# Designing a minibinder against a HEPN domain protein

The target is a SAV-6107-like HEPN domain-containing protein from Amycolatopsis.

Target sequence: MPNMSVSERPEKSLAWNLHVELASRISAVRLGPDEGLLSEALSSLYQVFTEARRALAEHPPERSLTSDSLHQVVFRLLNDGLRPFLAKWHPLLDAHLERRPSRASQFEHERAWDQAGQLRAELAELQVLLRDATERLAELAGAGSLLMAVR

Starting binder: SDEEEDLELSKEIEDALEKLEKGEIELDEEVFDYIEEKIDKMKAKQAKTLKKSLNAFYEMYKEDGADEDLVETFVNYTRLILPIPFDDYYENNQ

Computed backbone of the complex, before any changes:
Amino acid sequence: MPNMSVSERPEKSLAWNLHVELASRISAVRLGPDEGLLSEALSSLYQVFTEARRALAEHPPERSLTSDSLHQVVFRLLNDGLRPFLAKWHPLLDAHLERRPSRASQFEHERAWDQAGQLRAELAELQVLLRDATERLAELAGAGSLLMAVR
Amino acid sequence: SDEEEDLELSKEIEDALEKLEKGEIELDEEVFDYIEEKIDKMKAKQAKTLKKSLNAFYEMYKEDGADEDLVETFVNYTRLILPIPFDDYYENNQ
């Protein structure tokens, strides 16, 4: 397989791989008002977290670290954004889902949850962080972003 | 269970990371040995990756000691890899 110019710089190759992974999942976690399943959004966010965790763990950082380095961008997103969000909302939503009546659809049950609005508001804030990190990863890779038409 | 033991080990490591982050302890050989001991007991799939990462940071530490940037990166990197309470839920649910 031919070598790519990005492959000559492991950090750039990792940045691009992470960008692709995040970009592919951002649309899956975007929810409009009263749209989609909260449980699916949480599952998609977990997949972003665990895939980024795996990718980063396979490329330990080099000595030259900065606040704008690949690792720092990803650490802030994952440890300051995704992990606290999941730690808060996963147990709360799970407890609500355990109370679903057998005749109620999961969609209607989630929409009736009194904390759904707060979750969606915090998810919207997290989405901004996700997009910012995803764009920063493309810049670190020296490439264009796959999020070109995001609205 | 193995998952409960791994999460307890993960919590013990996280407690040390918090102290490092707050400057309550310094990153030194005793801290590396403490964390290594916990990783060596861990059965989670993350244990191998944690051990490899710990060794890489230990080599950096041996070369030039621990400055603020190394400590911050070590804390964040290790915290990222540690098993979390929700791994089992999302990995086992259909």
């Amino acid at each position: 397989m031919p070598n790519m110019s990005v492959s000559e710089r492991p950090e750039k190759s990792l940045a691009w791989n992470l960008h692709v992974e995040l970009a592919s999942r951002i649309s899956a976690v975007r929810l409009g008002p009263d749209e989609g399943l909260l449980s699916e959004a949480l599952s998609s966010l977990y997949q972003v977290f665990t895939e980024a965790r795996r990718a980063l763990a396979e490329h330990p950082p080099e000595r030259s670290l900065t606040s704008d380095s690949l690792h720092q961008v990803v650490f802030r997103l994952l440890n300051d954004g995704l992990r606290p969000f999941l730690a808060k909302w996963h147990p709360l939503l799970d407890a609500h889902l355990e109370r679903r009546p057998s005749r109620a659809s999961q969609f209607e049950h989630e929409r009736a949850w009194d904390q759904a609005g707060q979750l969606r508001a915090e998810l919207a804030e997290l989405q901004v962080l996700l997009r910012d990190a995803t764009e920063r990863l493309a810049e670190l890779a020296g490439a264009g972003s796959l999020l070109m038409a995001v609205r | 269970s193995d998952e409960e033991e791994d999460l307890e080990l993960s919590k013990e490591i996280e407690d040390a990371l918090e102290k490092l982050e707050k400057g309550e302890i310094e990153l030194d050989e005793e801290v590396f040995d403490y964390i290594e001991e916990k990783i060596d007991k861990m059965k989670a799939k993350q244990a191998k990756t944690l051990k490899k990462s710990l060794n890489a940071f230990y080599e950096m530490y041996k070369e030039d000691g621990a400055d603020e940037d190394l400590v911050e990166t070590f804390v964040n990197y290790t915290r990222l890899i540690l098993p979390i309470p929700f791994d089992d839920y999302y990995e086992n649910n259909q």

All structures and binding effects here are computed predictions, not experimental observations.

## p.Tyr77Ala

How would you rate p.Tyr77Ala for affinity: positive, negative or null? Strongly negative, the prediction says. In the starting binder, Tyr77 of helix 4 hydrogen-bonds to the backbone of target Leu56 and Ala57 and lies against Leu56, Pro60, Pro61, His71 and Phe75. With alanine, no reliable bound arrangement emerges, perhaps because a methyl group leaves too much space unfilled.

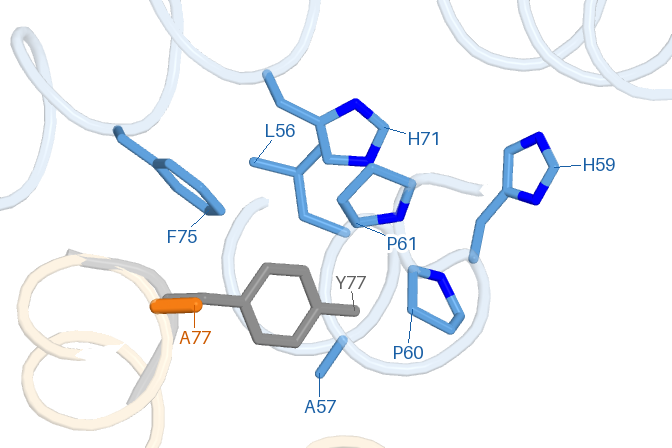
Binder p.Tyr77Ala near target Leu56, Pro61 and Phe75, with the old side chain gray, the new one orange and target residues blue. Only one of the repeated predictions is pictured each time, with dashes for its possible hydrogen bonds; some don't hold up in repeat predictions, and the text doesn't count them.

## p.Leu80Ala

Were the binder to carry p.Leu80Ala, how would it fare? Far better than the starting design, by prediction, and it becomes the current lead. Leu80, in helix 4, touches target Phe49, Arg53, Leu56, Phe75 and Leu78. Alanine keeps Leu78 and forms backbone hydrogen bonds with target Asn79 and Arg83, and binder Leu82 also bonds to Arg83. The smaller side chain may let the helix settle closer.

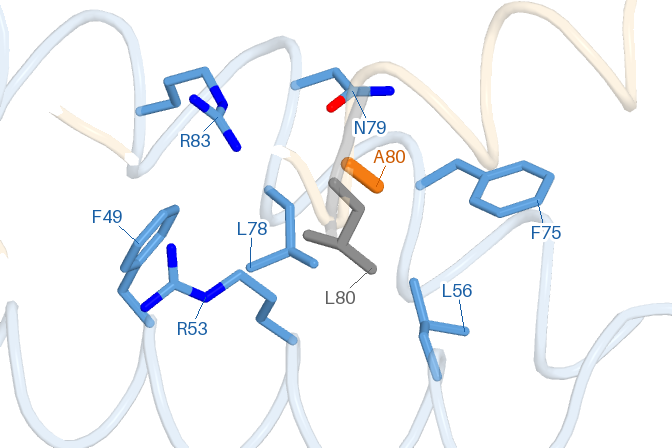
Binder p.Leu80Ala near target Leu78, Asn79 and Arg83.

## p.Ile81Glu

Is p.Ile81Glu harmful or helpful? Neither, the prediction suggests. Ile81, in helix 4, rests on target Leu56 and Ala57, whereas glutamate only grazes Leu56 and Arg83. That hydrophobic contact seems dispensable, though isoleucine stays in the lead.

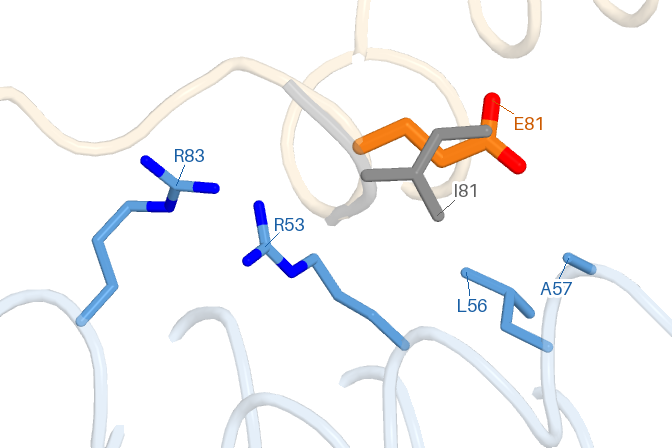
Binder p.Ile81Glu near target Leu56, Ala57 and Arg83.

## p.Pro83Gln

Does p.Pro83Gln rate as positive, negative or null? Strongly negative for predicted affinity, with no dependable docking. The binder's loop residue Pro83 merely brushes target Arg53 and Arg83, so contacts explain little. Proline restricts the backbone and may hold this loop in shape.

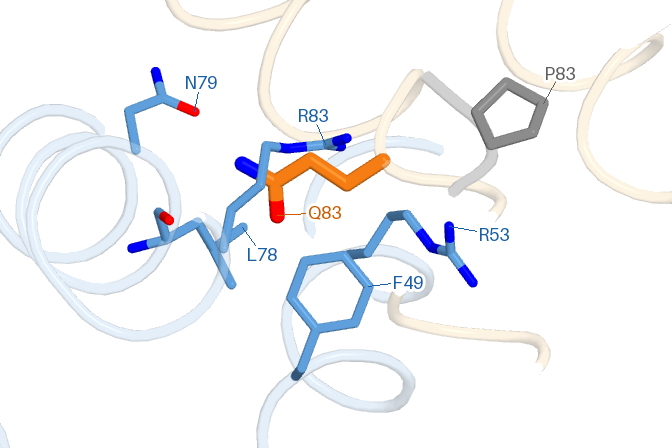
Binder p.Pro83Gln, laid onto the earlier design's pose, near target Arg53 and Arg83.

## p.Tyr77Glu

How would a binder with p.Tyr77Glu compare with the current lead? It is predicted to be on par, so tyrosine stays. Glutamate gives up the hydrogen bond to target Leu56 and the packing on Leu56 and Pro60, but still reaches Pro61 and Phe75. Length may matter more than an aromatic ring, although alanine was tried in a different background.

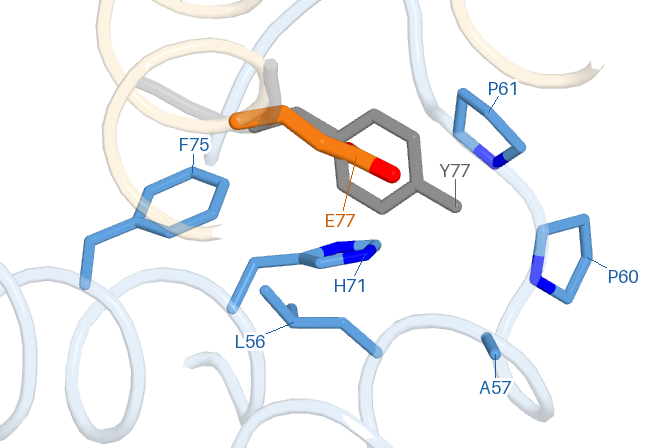
Binder p.Tyr77Glu near target Leu56, Pro61 and Phe75.

## p.Ala56Tyr

Will p.Ala56Tyr harm or help? It is predicted to help, and this variant takes the lead. Binder Ala56, in helix 3, has no lasting contact. Tyrosine reaches target Pro60 and hydrogen-bonds to the backbone of Pro61, while binder Asp69 gains a bond to target Ser64. Aromatic rings pair well with proline, which plausibly suits this target loop.

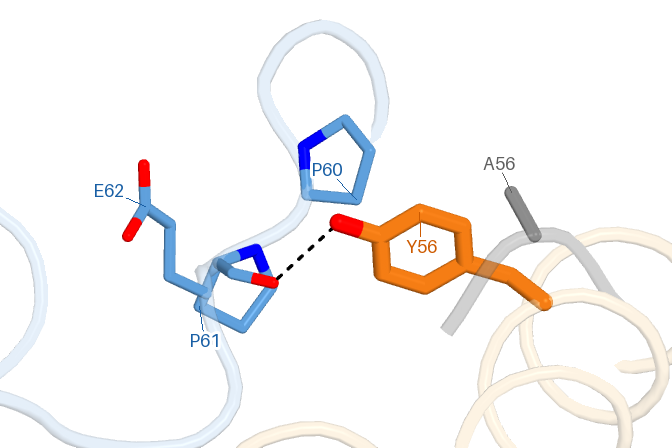
Binder p.Ala56Tyr near target Pro60 and Pro61.

## p.Met60Ala

Is p.Met60Ala positive, negative or null for affinity? Negative, as modelled, so methionine stays. Met60, in helix 3, lies along target Glu62 and Arg63, with a backbone hydrogen bond to the latter. Alanine hardly reaches Arg63, and binder Gly65 and Asp69 lose their bonds to target Arg63 and Ser64. Methionine may steady this whole patch.

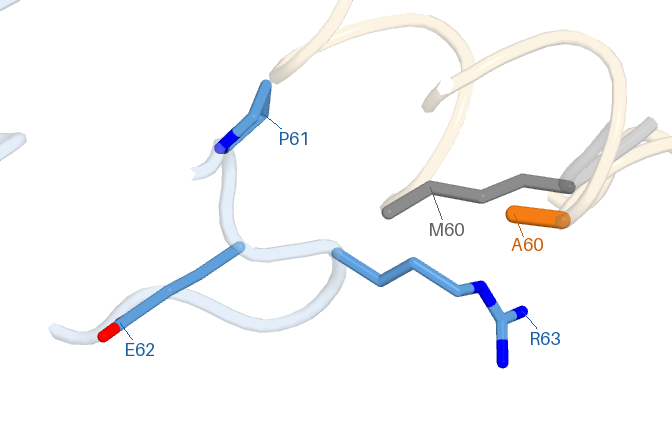
Binder p.Met60Ala near target Glu62 and Arg63.

## p.Tyr90Thr

How would the binder fare with p.Tyr90Thr? About as well as the current lead, by prediction, and the lead stands. Tyr90, in helix 5, covers target Ser43, Tyr46 and His90, while threonine holds no persistent contact. Evidently a residue can touch a broad surface without being essential.

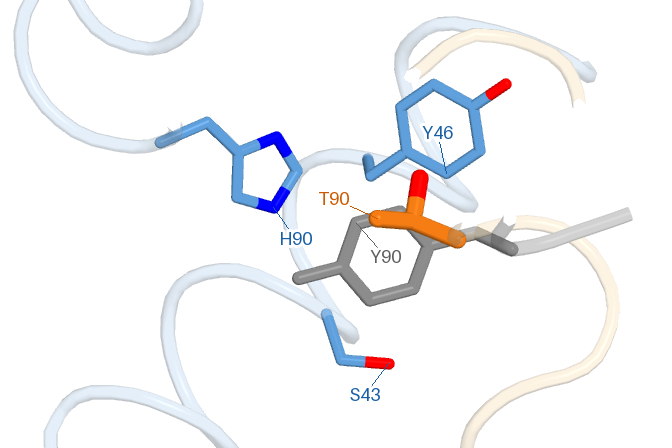
Binder p.Tyr90Thr near target Ser43, Tyr46 and His90.

## p.Phe57Leu

Is p.Phe57Leu harmful or helpful? Neither, in the model, so it is not adopted. Binder Phe57, in helix 3, leans on target Pro61. Leucine lets go, while binder Phe86 picks up target Leu86 and Ala87. The ring's contact may be minor, or its loss offset.

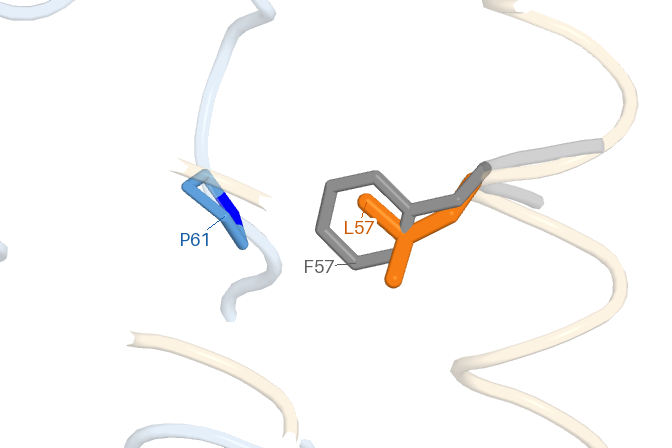
Binder p.Phe57Leu near target Pro61.

## p.Phe57Tyr

How does p.Phe57Tyr rate for affinity? Positive, the prediction says, and it joins the current lead. Packing on target Pro61 gives way to a hydrogen bond with that residue's backbone. The added hydroxyl suits an exposed carbonyl, which may contribute to the gain.

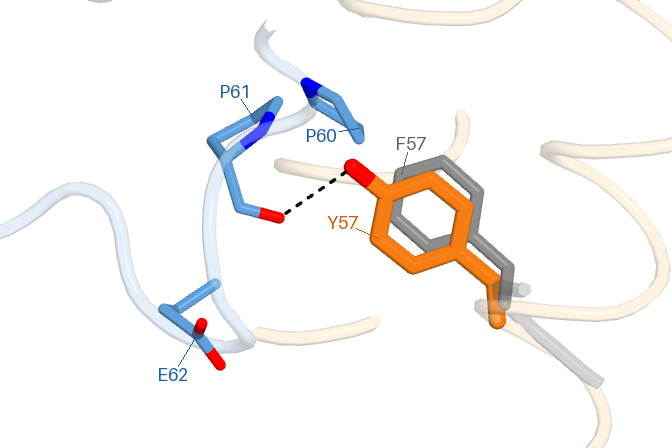
Binder p.Phe57Tyr near target Pro60, Pro61 and Glu62.

## p.Glu72Asp

Were the binder to carry p.Glu72Asp, where would it stand? Level with the current lead in predicted binding, so glutamate remains. Glu72, in helix 4, rests against target Leu65, which the shorter aspartate only skims. This contact seems to count for little.

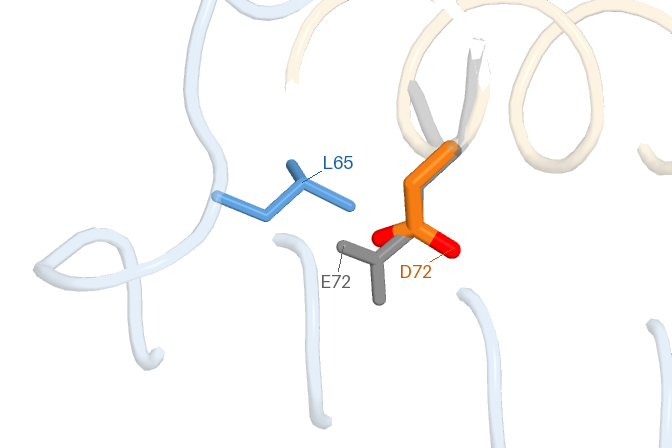
Binder p.Glu72Asp near target Leu65.

## p.Asp67Leu

Does p.Asp67Leu hurt or help? It is predicted to hurt and is dropped. Asp67, in the binder loop before helix 4, forms a salt bridge with target Arg63, whereas leucine finds no stable partner. Binder Asp64 takes up a bridge to Arg63, but Tyr57 and Met60 lose their hydrogen bonds to the target loop. Where the negative charge sits probably matters.

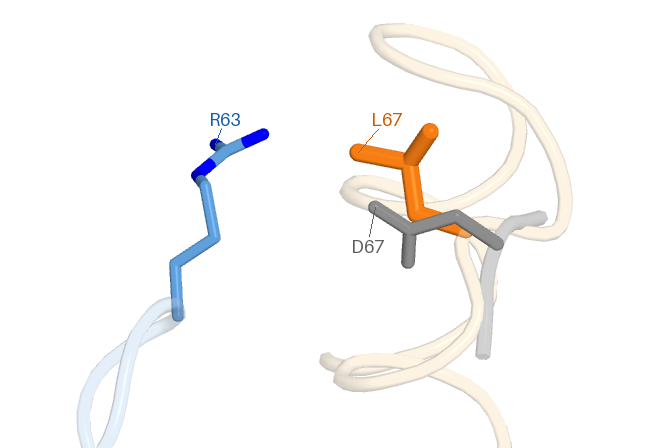
Binder p.Asp67Leu near target Arg63.

## p.Asn76Ala

Would you call p.Asn76Ala positive, negative or null? Null for computed affinity, leaving the lead unchanged. At this helix 4 position, both residues touch target Phe75 and make a backbone hydrogen bond with Asn79. Neither interaction appears to need the side-chain amide.

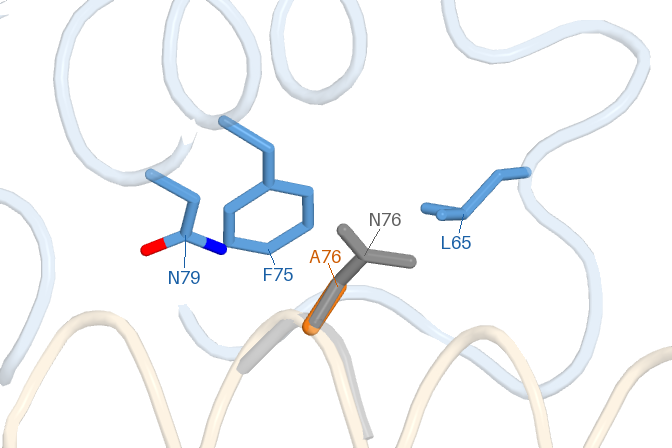
Binder p.Asn76Ala near target Phe75 and Asn79.

## p.Tyr57Asp

How would p.Tyr57Asp fare against the current lead? About equally, by prediction, and tyrosine is kept. Aspartate loses the bond to target Pro61 and holds no other contact, while binder Ile81 and Ile84 gain packing on target Arg53 and Ala87. These may compensate, but the hydrogen bond alone does not explain the results at position 57.

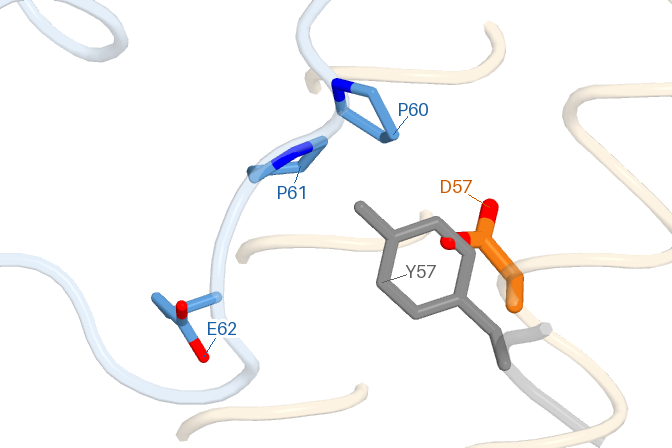
Binder p.Tyr57Asp near target Pro60, Pro61 and Glu62.

## p.Tyr56Ala

Is p.Tyr56Ala harmful or helpful? Harmful, as computed, so the reversal is discarded. Alanine touches target Pro61 but loses tyrosine's backbone bond to it and the packing on Pro60. Binder Tyr57 and Asp69 also lose their bonds to target Pro61 and Ser64. Tyr56 thus seems useful even with another tyrosine beside it.

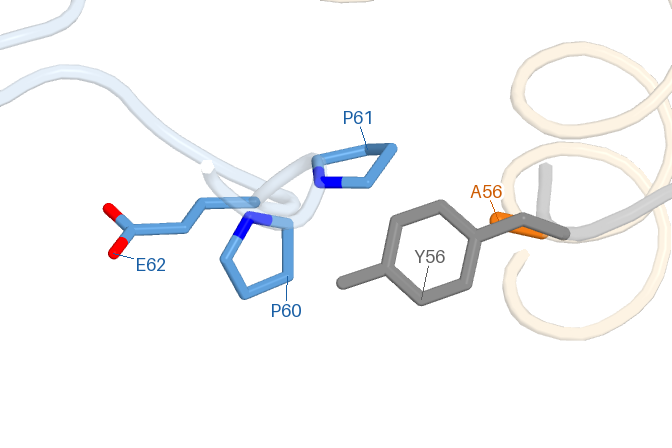
Binder p.Tyr56Ala near target Pro60 and Pro61.

## p.Thr73Tyr

Where does p.Thr73Tyr fall: positive, negative or null? Strongly negative for predicted affinity, so threonine stays. Thr73, in helix 4, nestles against target Pro61 and Leu65 and hydrogen-bonds to the Arg63 backbone. Tyrosine instead lies on Arg63 and Leu65 and bonds to the Leu65 backbone, while binder Tyr57 and Gly65 lose their bonds to the loop. The large ring probably disturbs a close fit.

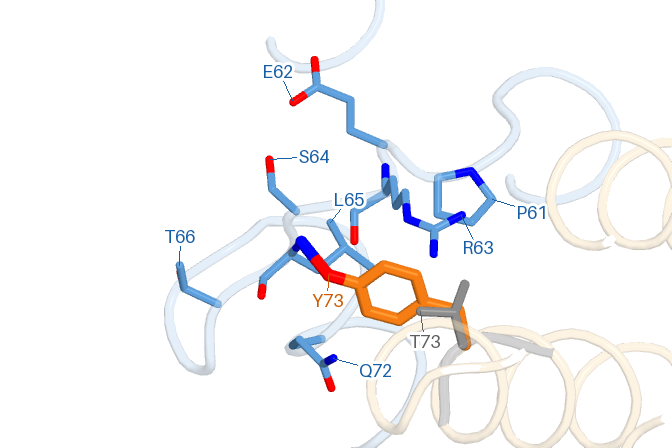
Binder p.Thr73Tyr near target Pro61, Arg63 and Leu65.

## p.Met60Leu

With p.Met60Leu, how would the binder compare with the current lead? Worse, by prediction, and it is not kept. Leucine retains the packing and backbone bond with target Arg63 but misses Glu62, and binder Tyr57 and Thr73 lose contacts with target Pro61. Taken with alanine, this suggests that methionine's long, unbranched chain fits best.

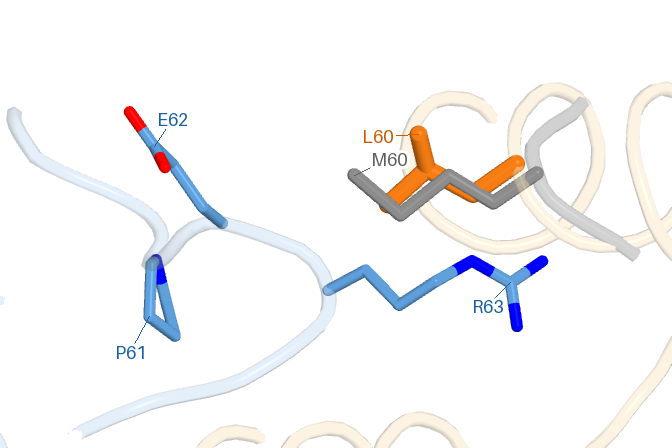
Binder p.Met60Leu near target Glu62 and Arg63.

## What this target asks of a binder

The best design carries p.Ala56Tyr/p.Phe57Tyr/p.Leu80Ala and is predicted to bind far better than the starting design, with a confidently modelled interface.

Final binder: SDEEEDLELSKEIEDALEKLEKGEIELDEEVFDYIEEKIDKMKAKQAKTLKKSLNYYYEMYKEDGADEDLVETFVNYTRAILPIPFDDYYENNQ

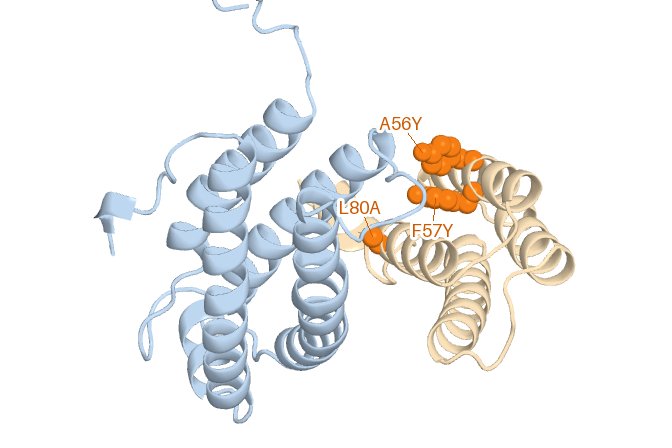
The final complex, with the target pale blue, the binder pale orange and side chains that differ from the start as orange spheres.

The predictions favor a close fit around the target loop from Pro60 to Leu65. On the binder, that means tyrosine at 56 for packing and a backbone hydrogen bond, flexible methionine at 60, an acid at 67 facing target Arg63, and compact threonine at 73. Tyrosine at 57 improves on phenylalanine, though aspartate does about as well as tyrosine.

Near target Phe75 through Arg83, they favor small alanine at binder position 80, a longer side chain at 77, whether tyrosine or glutamate, and proline at 83. Binder positions 72, 76, 81 and 90 tolerate the replacements tried.

The choices predicted to cost most are bulk at binder positions 73 or 80, alanine at 77 and glutamine at 83. Alanine at 56, alanine or leucine at 60, and leucine at 67 are also best avoided.